# Designing a nanobody against an Rrf2 family regulator

The target is an Rrf2 family transcriptional regulator from *Dubosiella newyorkensis*.

Target sequence: MNRKVDYALRLLRALQDQELHTTSSLCALACIPKPFAHKILNSLHKANVVQNIPGARGGSRLIADLGLLSLYDLMQILDERESISPCLEPAYQCEWRACHESRCMVCEHLRSIQAQVDSIYRSKTIASLFEEVSPSHDK

Starting nanobody, numbered sequentially along the chain: QLQLVESGGGLVQAGGSLRLSCTASGSPDVMGWFRQGPGKEREFVAYIYWSDGSAYYADSVKGRFTISRDNAKNTLYLQMNSLKSEDTAVYYCAALDLSGSEGTVWGKGTRVTVSS

Co-folded model of the target and the binder:
């Protein structure tokens, strides 16, 4: 998980009150450089996760329910999802397959692993990441 | 813009089954079911990715509930089996359209009552 995803999580945590916040206010709360916050808030706005209101009395507020937004979705919005191996990228040119003119069994197994990794990210809502760790496991 | 209409709620005996439906006026990216029991906060039940049908469930309903969709009818389903009294709630359909709607859209809810 990279810096952009981490900063986005901080911004979303600050926006949970569903109040309108200036970018400066959010940067102070989330400890984020202002240019980085603008970039992330713009990506979230394009995806209908936040509403950006221009002007002196404007700001950003949360409009999506974080209980339906997964970590996978956030990573897609930020264009930060990365394959576990280069051989899974669509534009990857595999020298081994070119030399042997055959299927690569390693790549097929890695594709299966990637699907499991993606499923884990899809199973975690952003709201669940902000929940307190519950002692219910003791019962 | 995007509108959600639930149906299928009712009264059922413990151990019984119900199927909830939710018709959407468009094709969102993710749809799901939430519920709010008497005196409780709304809680997650299940959601499904519209594109490939991948489904995810709360632990409390795994193995008993099945979420599914019909792309042709823009309809979300929740098949509820082995119902328990703690499943009594108002069930809400919700949709997330990342490309064009106002955040999360909610239906008005459908009531499910499980009698012992």
């Amino acid at each position: 998980m990279n810096r952009k995803v981490d900063y986005a999580l901080r911004l979303l945590r600050a926006l949970q009150d569903q109040e309108l916040h200036t970018t400066s206010s959010l940067c102070a709360l989330a400890c984020i450089p202002k240019p980085f916050a603008h970039k992330i808030l713009n990506s979230l706005h394009k995806a209908n996760v936040v509403q950006n209101i221009p002007g002196a009395r404007g700001g950003s507020r949360l409009i999506a329910d974080l209980g339906l937004l997964s970590l996978y979705d956030l990573m897609q919005i930020l264009d930060e999802r990365e394959s576990i191996s280069p051989c899974l990228e669509p534009a990857y040119q595999c020298e081994w397959r070119a030399c042997h003119e055959s299927r690569c069994m390693v790549c097929e197994h890695l594709r299966s692993i990637q699907a499991q990794v993606d499923s884990i990210y899809r199973s975690k809502t952003i709201a669940s990441l902000f929940e307190e760790v519950s002692p219910s496991h003791d019962k | 813009q995007l509108q959600l209409v639930e149906s299928g709620g009712g009264l059922v005996q413990a151990g019984g089954s119900l199927r909830l439906s939710c018709t959407a006026s468009g094709s969102p990216d993710v749809m799901g079911w939430f519920r709010q029991g008497p005196g409780k906060e709304r809680e997650f039940v299940a959601y499904i990715y519209w594109s490939d049908g991948s489904a995810y469930y709360a632990d409390s309903v795994k193995g008993r509930f099945t979420i599914s969709r019909d792309n042709a009818k823009n309809t979300l389903y929740l098949q509820m089996n082995s119902l328990k009294s703690e499943d009594t709630a108002v069930y809400y359909c919700a949709a997330l359209d990342l490309s064009g709607s106002e955040g999360t859209v909610w239906g008005k809810g459908t009531r499910v009552t499980v009698s012992s």

Every structure and effect described here comes from computational prediction rather than measurement.

## Binder position 98 and its surroundings

The first round makes L98I in the starting nanobody, whose Leu98 only grazes the target's Lys46, Ala47, Asn48, Leu69 and Ile77. The predicted verdict is a loss. No reliable binding pose emerges, so the cause is uncertain, though branching closer to the backbone may suit this spot poorly. The starting design remains the parent, the best design so far on which each round builds.

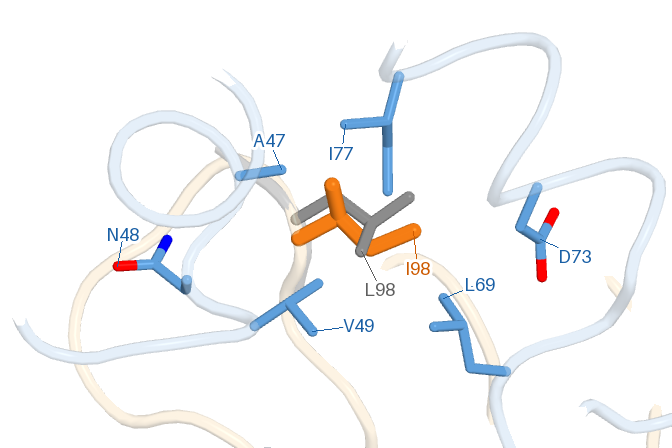
L98I near target Ala47, Asn48, Leu69 and Ile77, with the old side chain gray, the new one orange and target residues blue. Dashes in these pictures mark polar contacts in a single prediction; a bond that most other predictions lack is treated as absent in the text.

Next, Y56D is paired with L98Y, replacing both the loosely engaged Leu98 and a tyrosine that rests against the target's Arg122 and Ser123. Once both are made, the modeled interaction is undermined. Losing the ring at 56 could be responsible, but this pair cannot tell us what Tyr98 would do alone.

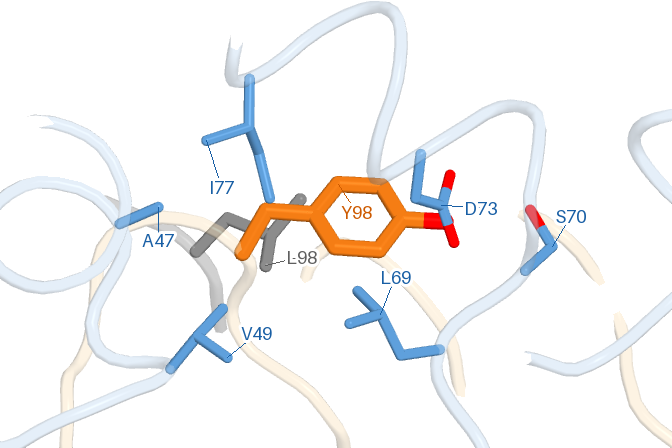
L98Y laid onto the parent's pose, near target Leu69, Asp73 and Ile77.

G103H and T104S come together. The binder's Gly103 skims target Asn48, Ile63 and Ala64, while its Thr104 lies against target Asp65 and hydrogen-bonds to that residue's backbone. When the pair is modeled, the complex is destabilized. Serine keeps the hydroxyl but drops a methyl group, and histidine restricts a flexible backbone. Either could matter.

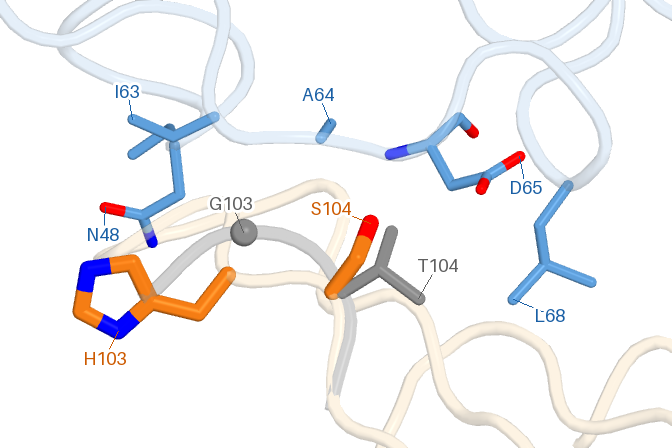
G103H and T104S on the parent's pose, beside target Asn48, Ile63, Ala64 and Asp65.

## The patch around target Asp73 and Arg122

Y49D replaces a binder tyrosine that hydrogen-bonds to the target's Ser70 and Asp73 and leans on its Asp73 and Arg122. For predicted binding, the call is unfavorable. Aspartate is probably too short to reproduce those contacts, and it would bring negative charge toward target Asp73.

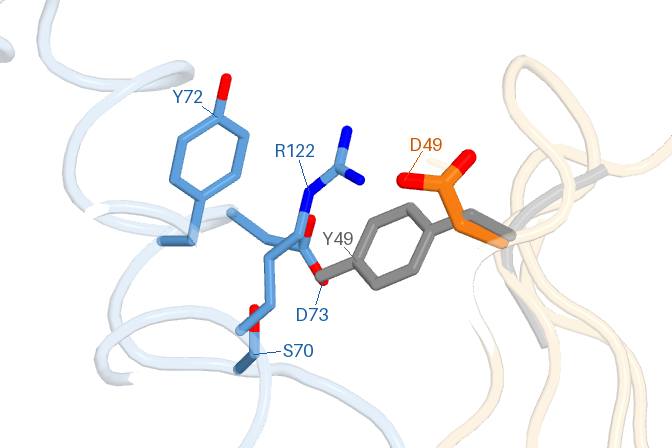
Y49D overlaid on the parent, with target Ser70, Tyr72, Asp73 and Arg122.

Y49L with L98T exchanges that same hydrogen-bonding tyrosine along with the lightly touching Leu98. The computed result is a loss. Leucine cannot supply tyrosine's side-chain hydrogen bonds, which fits a need for both reach and a hydroxyl at 49, although the smaller threonine at 98 may share the blame.

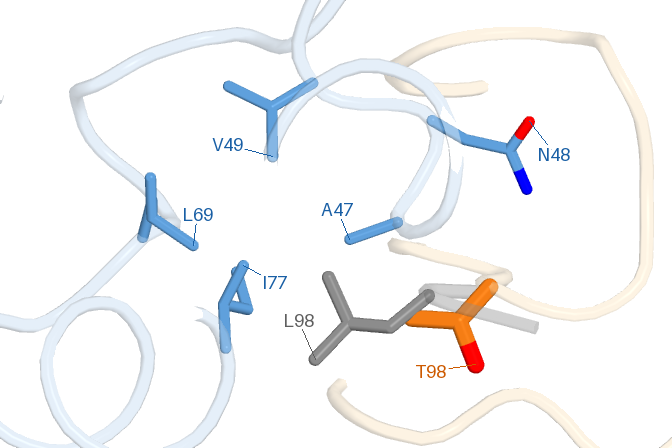
L98T on the parent's pose, near target Ala47, Asn48, Leu69 and Ile77.

## The binder loop facing target Asn48 and Leu69

A95P and S101G alter two marginal contacts: binder Ala95 brushes target Leu68, and binder Ser101 brushes target Asn48. With both in place, the predicted interaction weakens. Such faint contacts explain little. Proline stiffens a backbone and glycine loosens it, so the loop's shape may have changed.

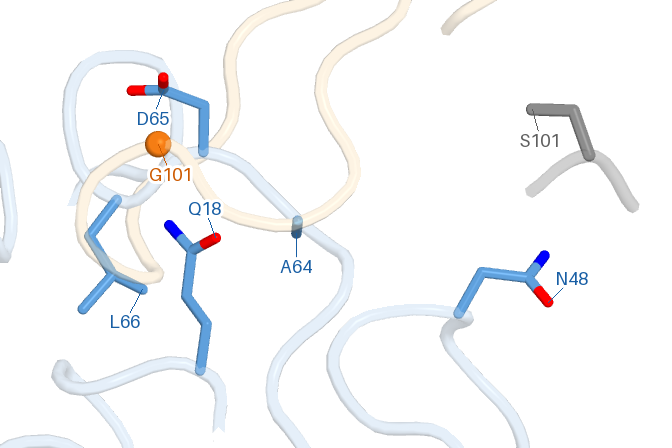
S101G overlaid on the parent, with target Asn48, Ala64 and Asp65.

L96R arrives with G103F. The binder's Leu96 nestles against target Leu68 and Leu69, while its Gly103 just reaches target Asn48, Ile63 and Ala64. Modeling the pair gives a less stable complex. A charge among leucines is a plausible cost, as is a bulky ring in place of glycine, and the two cannot be separated here.

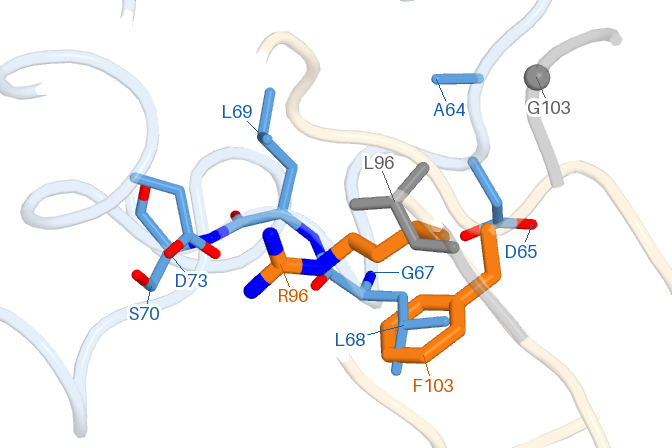
L96R and G103F on the parent's pose, near target Ala64, Asp65, Leu68 and Leu69.

L98W returns to the leucine that sits loosely among target Lys46, Ala47, Asn48, Leu69 and Ile77. It is worth a look, because it greatly improves predicted binding. Trp98 presses against target Leu69 and Asp73, and the backbones of binder Glu102 and Gly103 gain hydrogen bonds to target Asn48. Binder Leu96 also trades target Leu69 for Ala64. The broad ring seems to fill space that leucine leaves open, helping the loop settle. This variant becomes the parent.

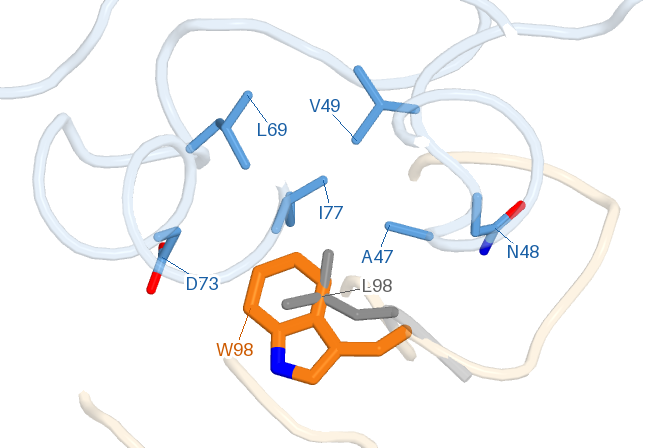
L98W among target Ala47, Asn48, Leu69, Asp73 and Ile77.

## Contacts with target Leu68 and Arg122

V30I adds one carbon to a binder valine that rests on target Leu68. The call on predicted binding is strongly unfavorable. There is no trustworthy pose to inspect, and the old contact does not explain why so small a change costs so much in this parent.

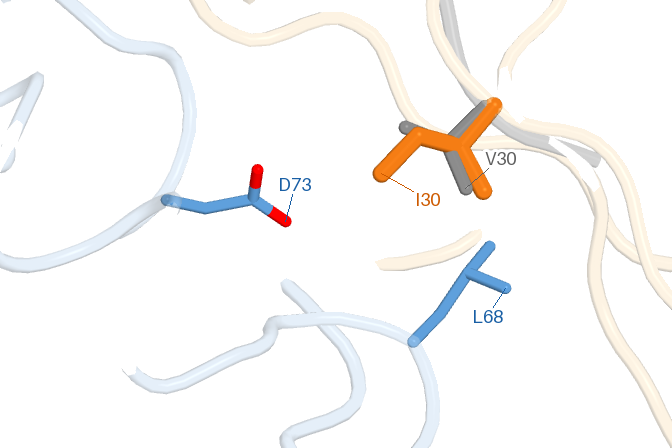
V30I laid onto the parent's pose, beside target Leu68 and Asp73.

A94I enlarges a binder alanine that hardly reaches target Leu68. The verdict is a large predicted loss. Isoleucine may crowd the base of the binding loop, since a residue with little target contact does not necessarily have room to grow.

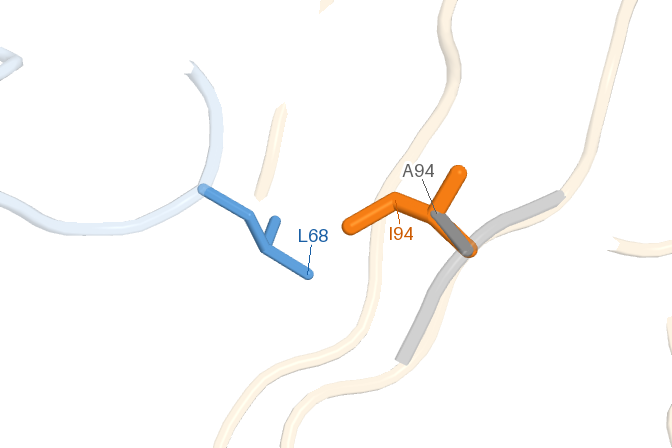
A94I overlaid on the parent, next to target Leu68.

D52N changes the binder aspartate that forms a salt bridge with target Arg122. Once it is made, the modeled interaction is severely undermined. Asparagine has nearly the same shape but no charge, which suggests that the charge pairing itself matters.

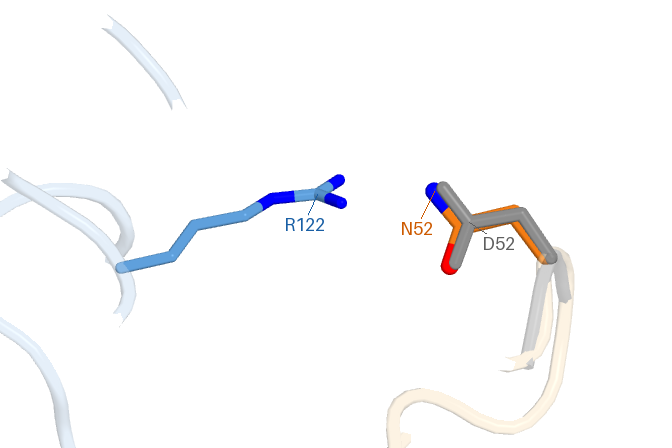
D52N on the parent's pose, facing target Arg122.

## Between target Asn48 and Ile77

W98I is combined with S101E. In the parent, Trp98 lies against target Leu69 and Asp73, and the backbone of binder Ser101 hydrogen-bonds to target Asn48. When these substitutions are modeled, the complex is greatly destabilized. Losing the ring is a likely cause, given how isoleucine fares in the first round, but the glutamate may contribute.

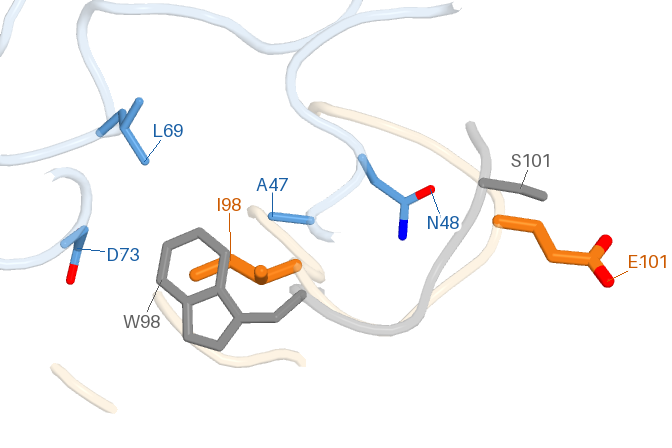
W98I and S101E with target Ala47, Asn48, Leu69 and Asp73.

G103Y replaces the binder glycine whose backbone now hydrogen-bonds to target Asn48. It deserves attention because it sharply impairs predicted binding. That bond may depend on a close approach or a backbone shape that favors glycine, which would also fit the earlier pairs containing histidine or phenylalanine here.

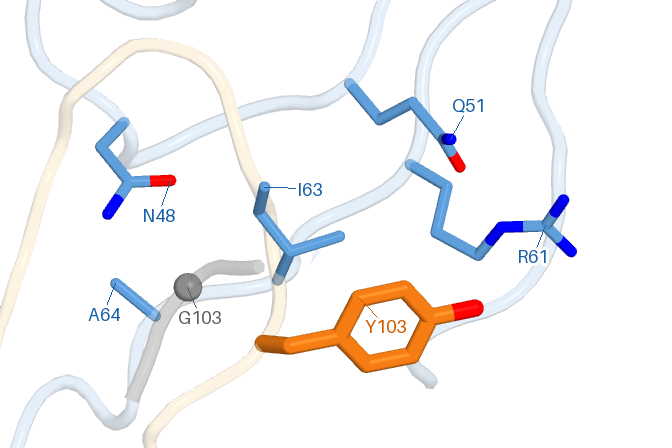
G103Y overlaid on the parent, near target Asn48, Ile63 and Ala64.

V30I is now tried with W98F. Binder Val30 touches target Leu68, and binder Trp98 touches target Leu69 and Asp73. Evaluated for predicted binding, the pair is favorable. Ile30 keeps the contact with target Leu68, while Phe98 holds both of tryptophan's partners and adds target Ile77. Elsewhere, binder Tyr56 lets go of target Ser119, and binder Leu96 of target Leu68.

Because V30I alone fares so badly, the two positions appear to be coupled, perhaps because the smaller ring leaves room for isoleucine. W98F is not tested alone, so the credit goes to the pair, and both pass into the new parent.

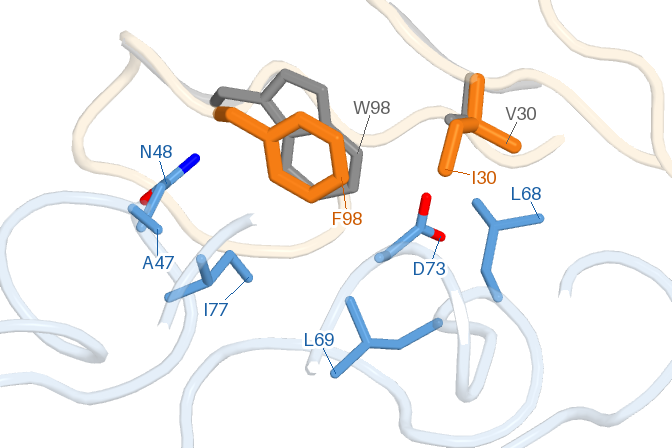
V30I and W98F against target Leu68, Leu69, Asp73 and Ile77.

F98H and G103T change the ring lying on target Leu69, Asp73 and Ile77 and the glycine bonded to target Asn48. The computed verdict is a heavy loss. Histidine may be too polar for this largely hydrophobic patch, and threonine may distort the loop. Either could account for the result.

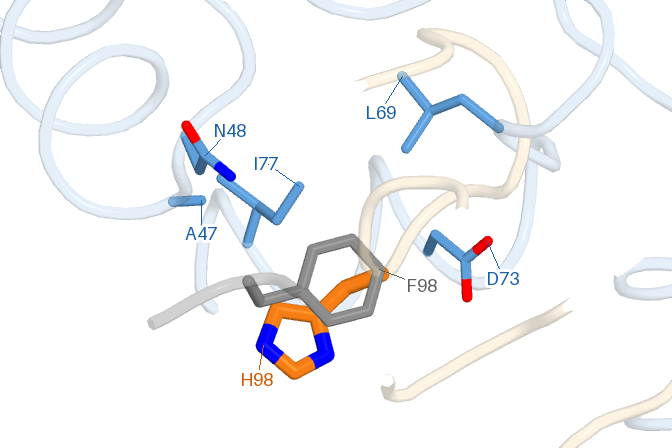
F98H on the parent's pose, near target Leu69, Asp73 and Ile77.

## Along target Asn48 and residues 63 to 73

T104H replaces a well-connected binder threonine. It sits against target Ala64 and Asp65, hydrogen-bonds to the latter's backbone, and pairs backbone to backbone with target Ile63. With histidine in place, the predicted interaction is much weaker. A ring probably cannot fit where the compact threonine does while keeping those bonds.

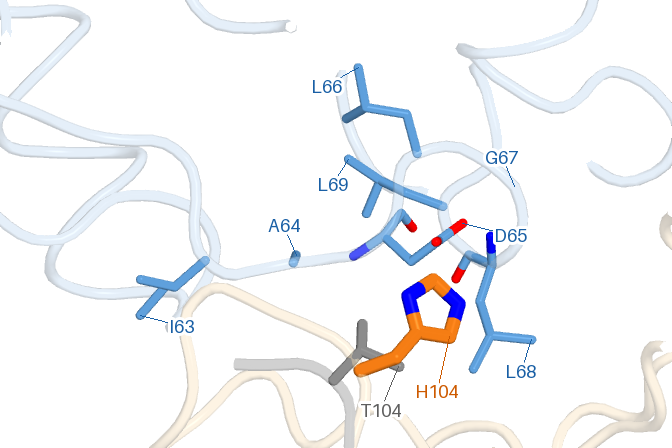
T104H overlaid on the parent, beside target Ile63, Ala64 and Asp65.

E102H swaps a binder glutamate that hydrogen-bonds to target Asn48 through its backbone. When it is modeled, the complex is about as stable as before. His102 keeps that bond, and binder Tyr56 regains contact with target Ser119. The side chain seems to matter little because the backbone does the work. The parent keeps Glu102.

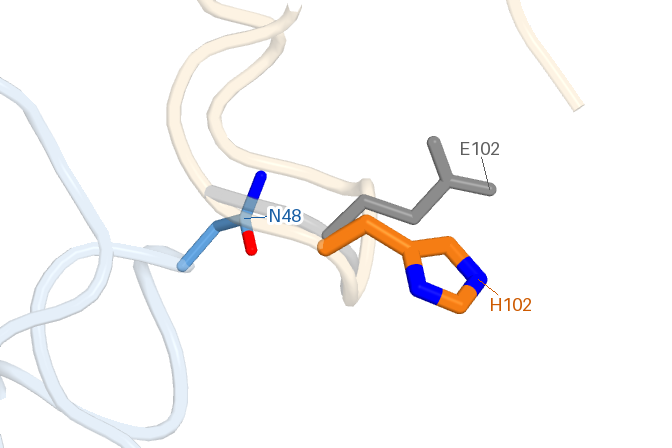
E102H next to target Asn48.

I30K puts a charge where the binder's isoleucine rests on target Leu68. It is worth a look, because it hardly moves predicted binding. Lys30 lies along target Leu68 and Asp73, hydrogen-bonding to the backbone of the first and forming a salt bridge with the second. Binder Tyr56 and Leu96 also recover their contacts with target Ser119 and Leu68, respectively. The cost of stripping water from lysine and immobilizing it may offset these additions. The parent keeps Ile30.

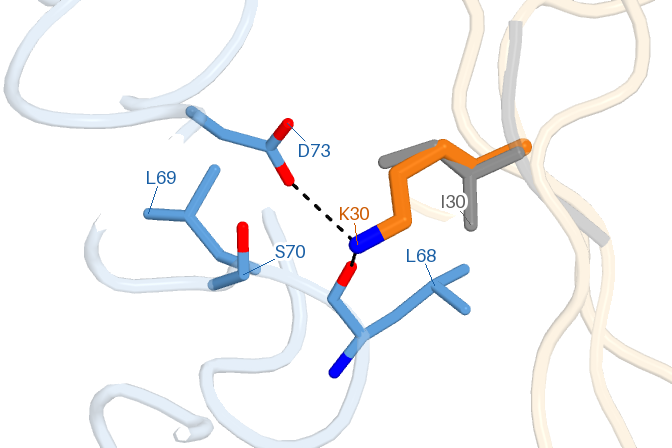
I30K with target Leu68, Leu69, Ser70 and Asp73.

## The whole interface

The best design carries V30I and L98F relative to the start. It is predicted to bind far better than the starting nanobody, and its interface is modeled with confidence.

Final sequence: QLQLVESGGGLVQAGGSLRLSCTASGSPDIMGWFRQGPGKEREFVAYIYWSDGSAYYADSVKGRFTISRDNAKNTLYLQMNSLKSEDTAVYYCAALDFSGSEGTVWGKGTRVTVSS

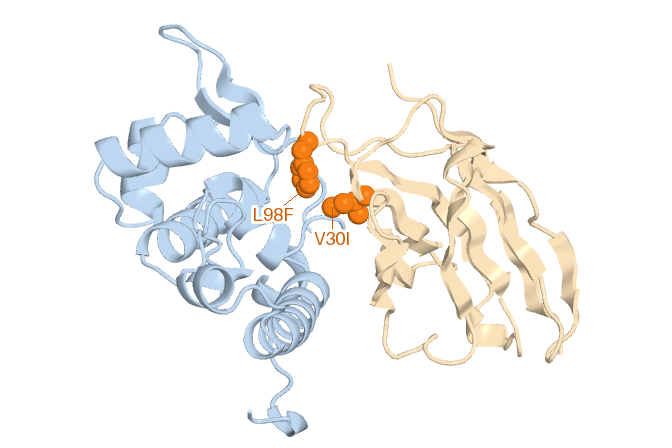
The final complex, with the target pale blue, the binder pale orange and the side chains changed by V30I and L98F as orange spheres.

The predictions favor a hydrophobic aromatic ring at binder position 98, lying against target Leu69 and Asp73. Tryptophan works with Val30, and phenylalanine with Ile30 does better, reaching target Ile77 as well. Nearby, binder Ile30, Phe34 and Tyr47 gather around target Leu68, although the latter two are never varied.

At target Arg122, the favored arrangement is a negative charge at binder position 52, flanked by tyrosines at 49 and 56, with Tyr49 also hydrogen-bonding to target Ser70 and Asp73. The evidence for Tyr56 is weaker, since it changes only as part of a pair. The binder's long loop holds target Asn48 through backbone hydrogen bonds, and it does best with glycine at 103 and a compact threonine at 104 beside target Asp65.

Histidine at 102 and lysine at 30 are tolerated in the final design without a predicted gain. The predictions argue against neutralizing binder Asp52, shortening Tyr49, adding bulk at 94, 103 or 104, placing isoleucine at 98, or combining Ile30 with Trp98.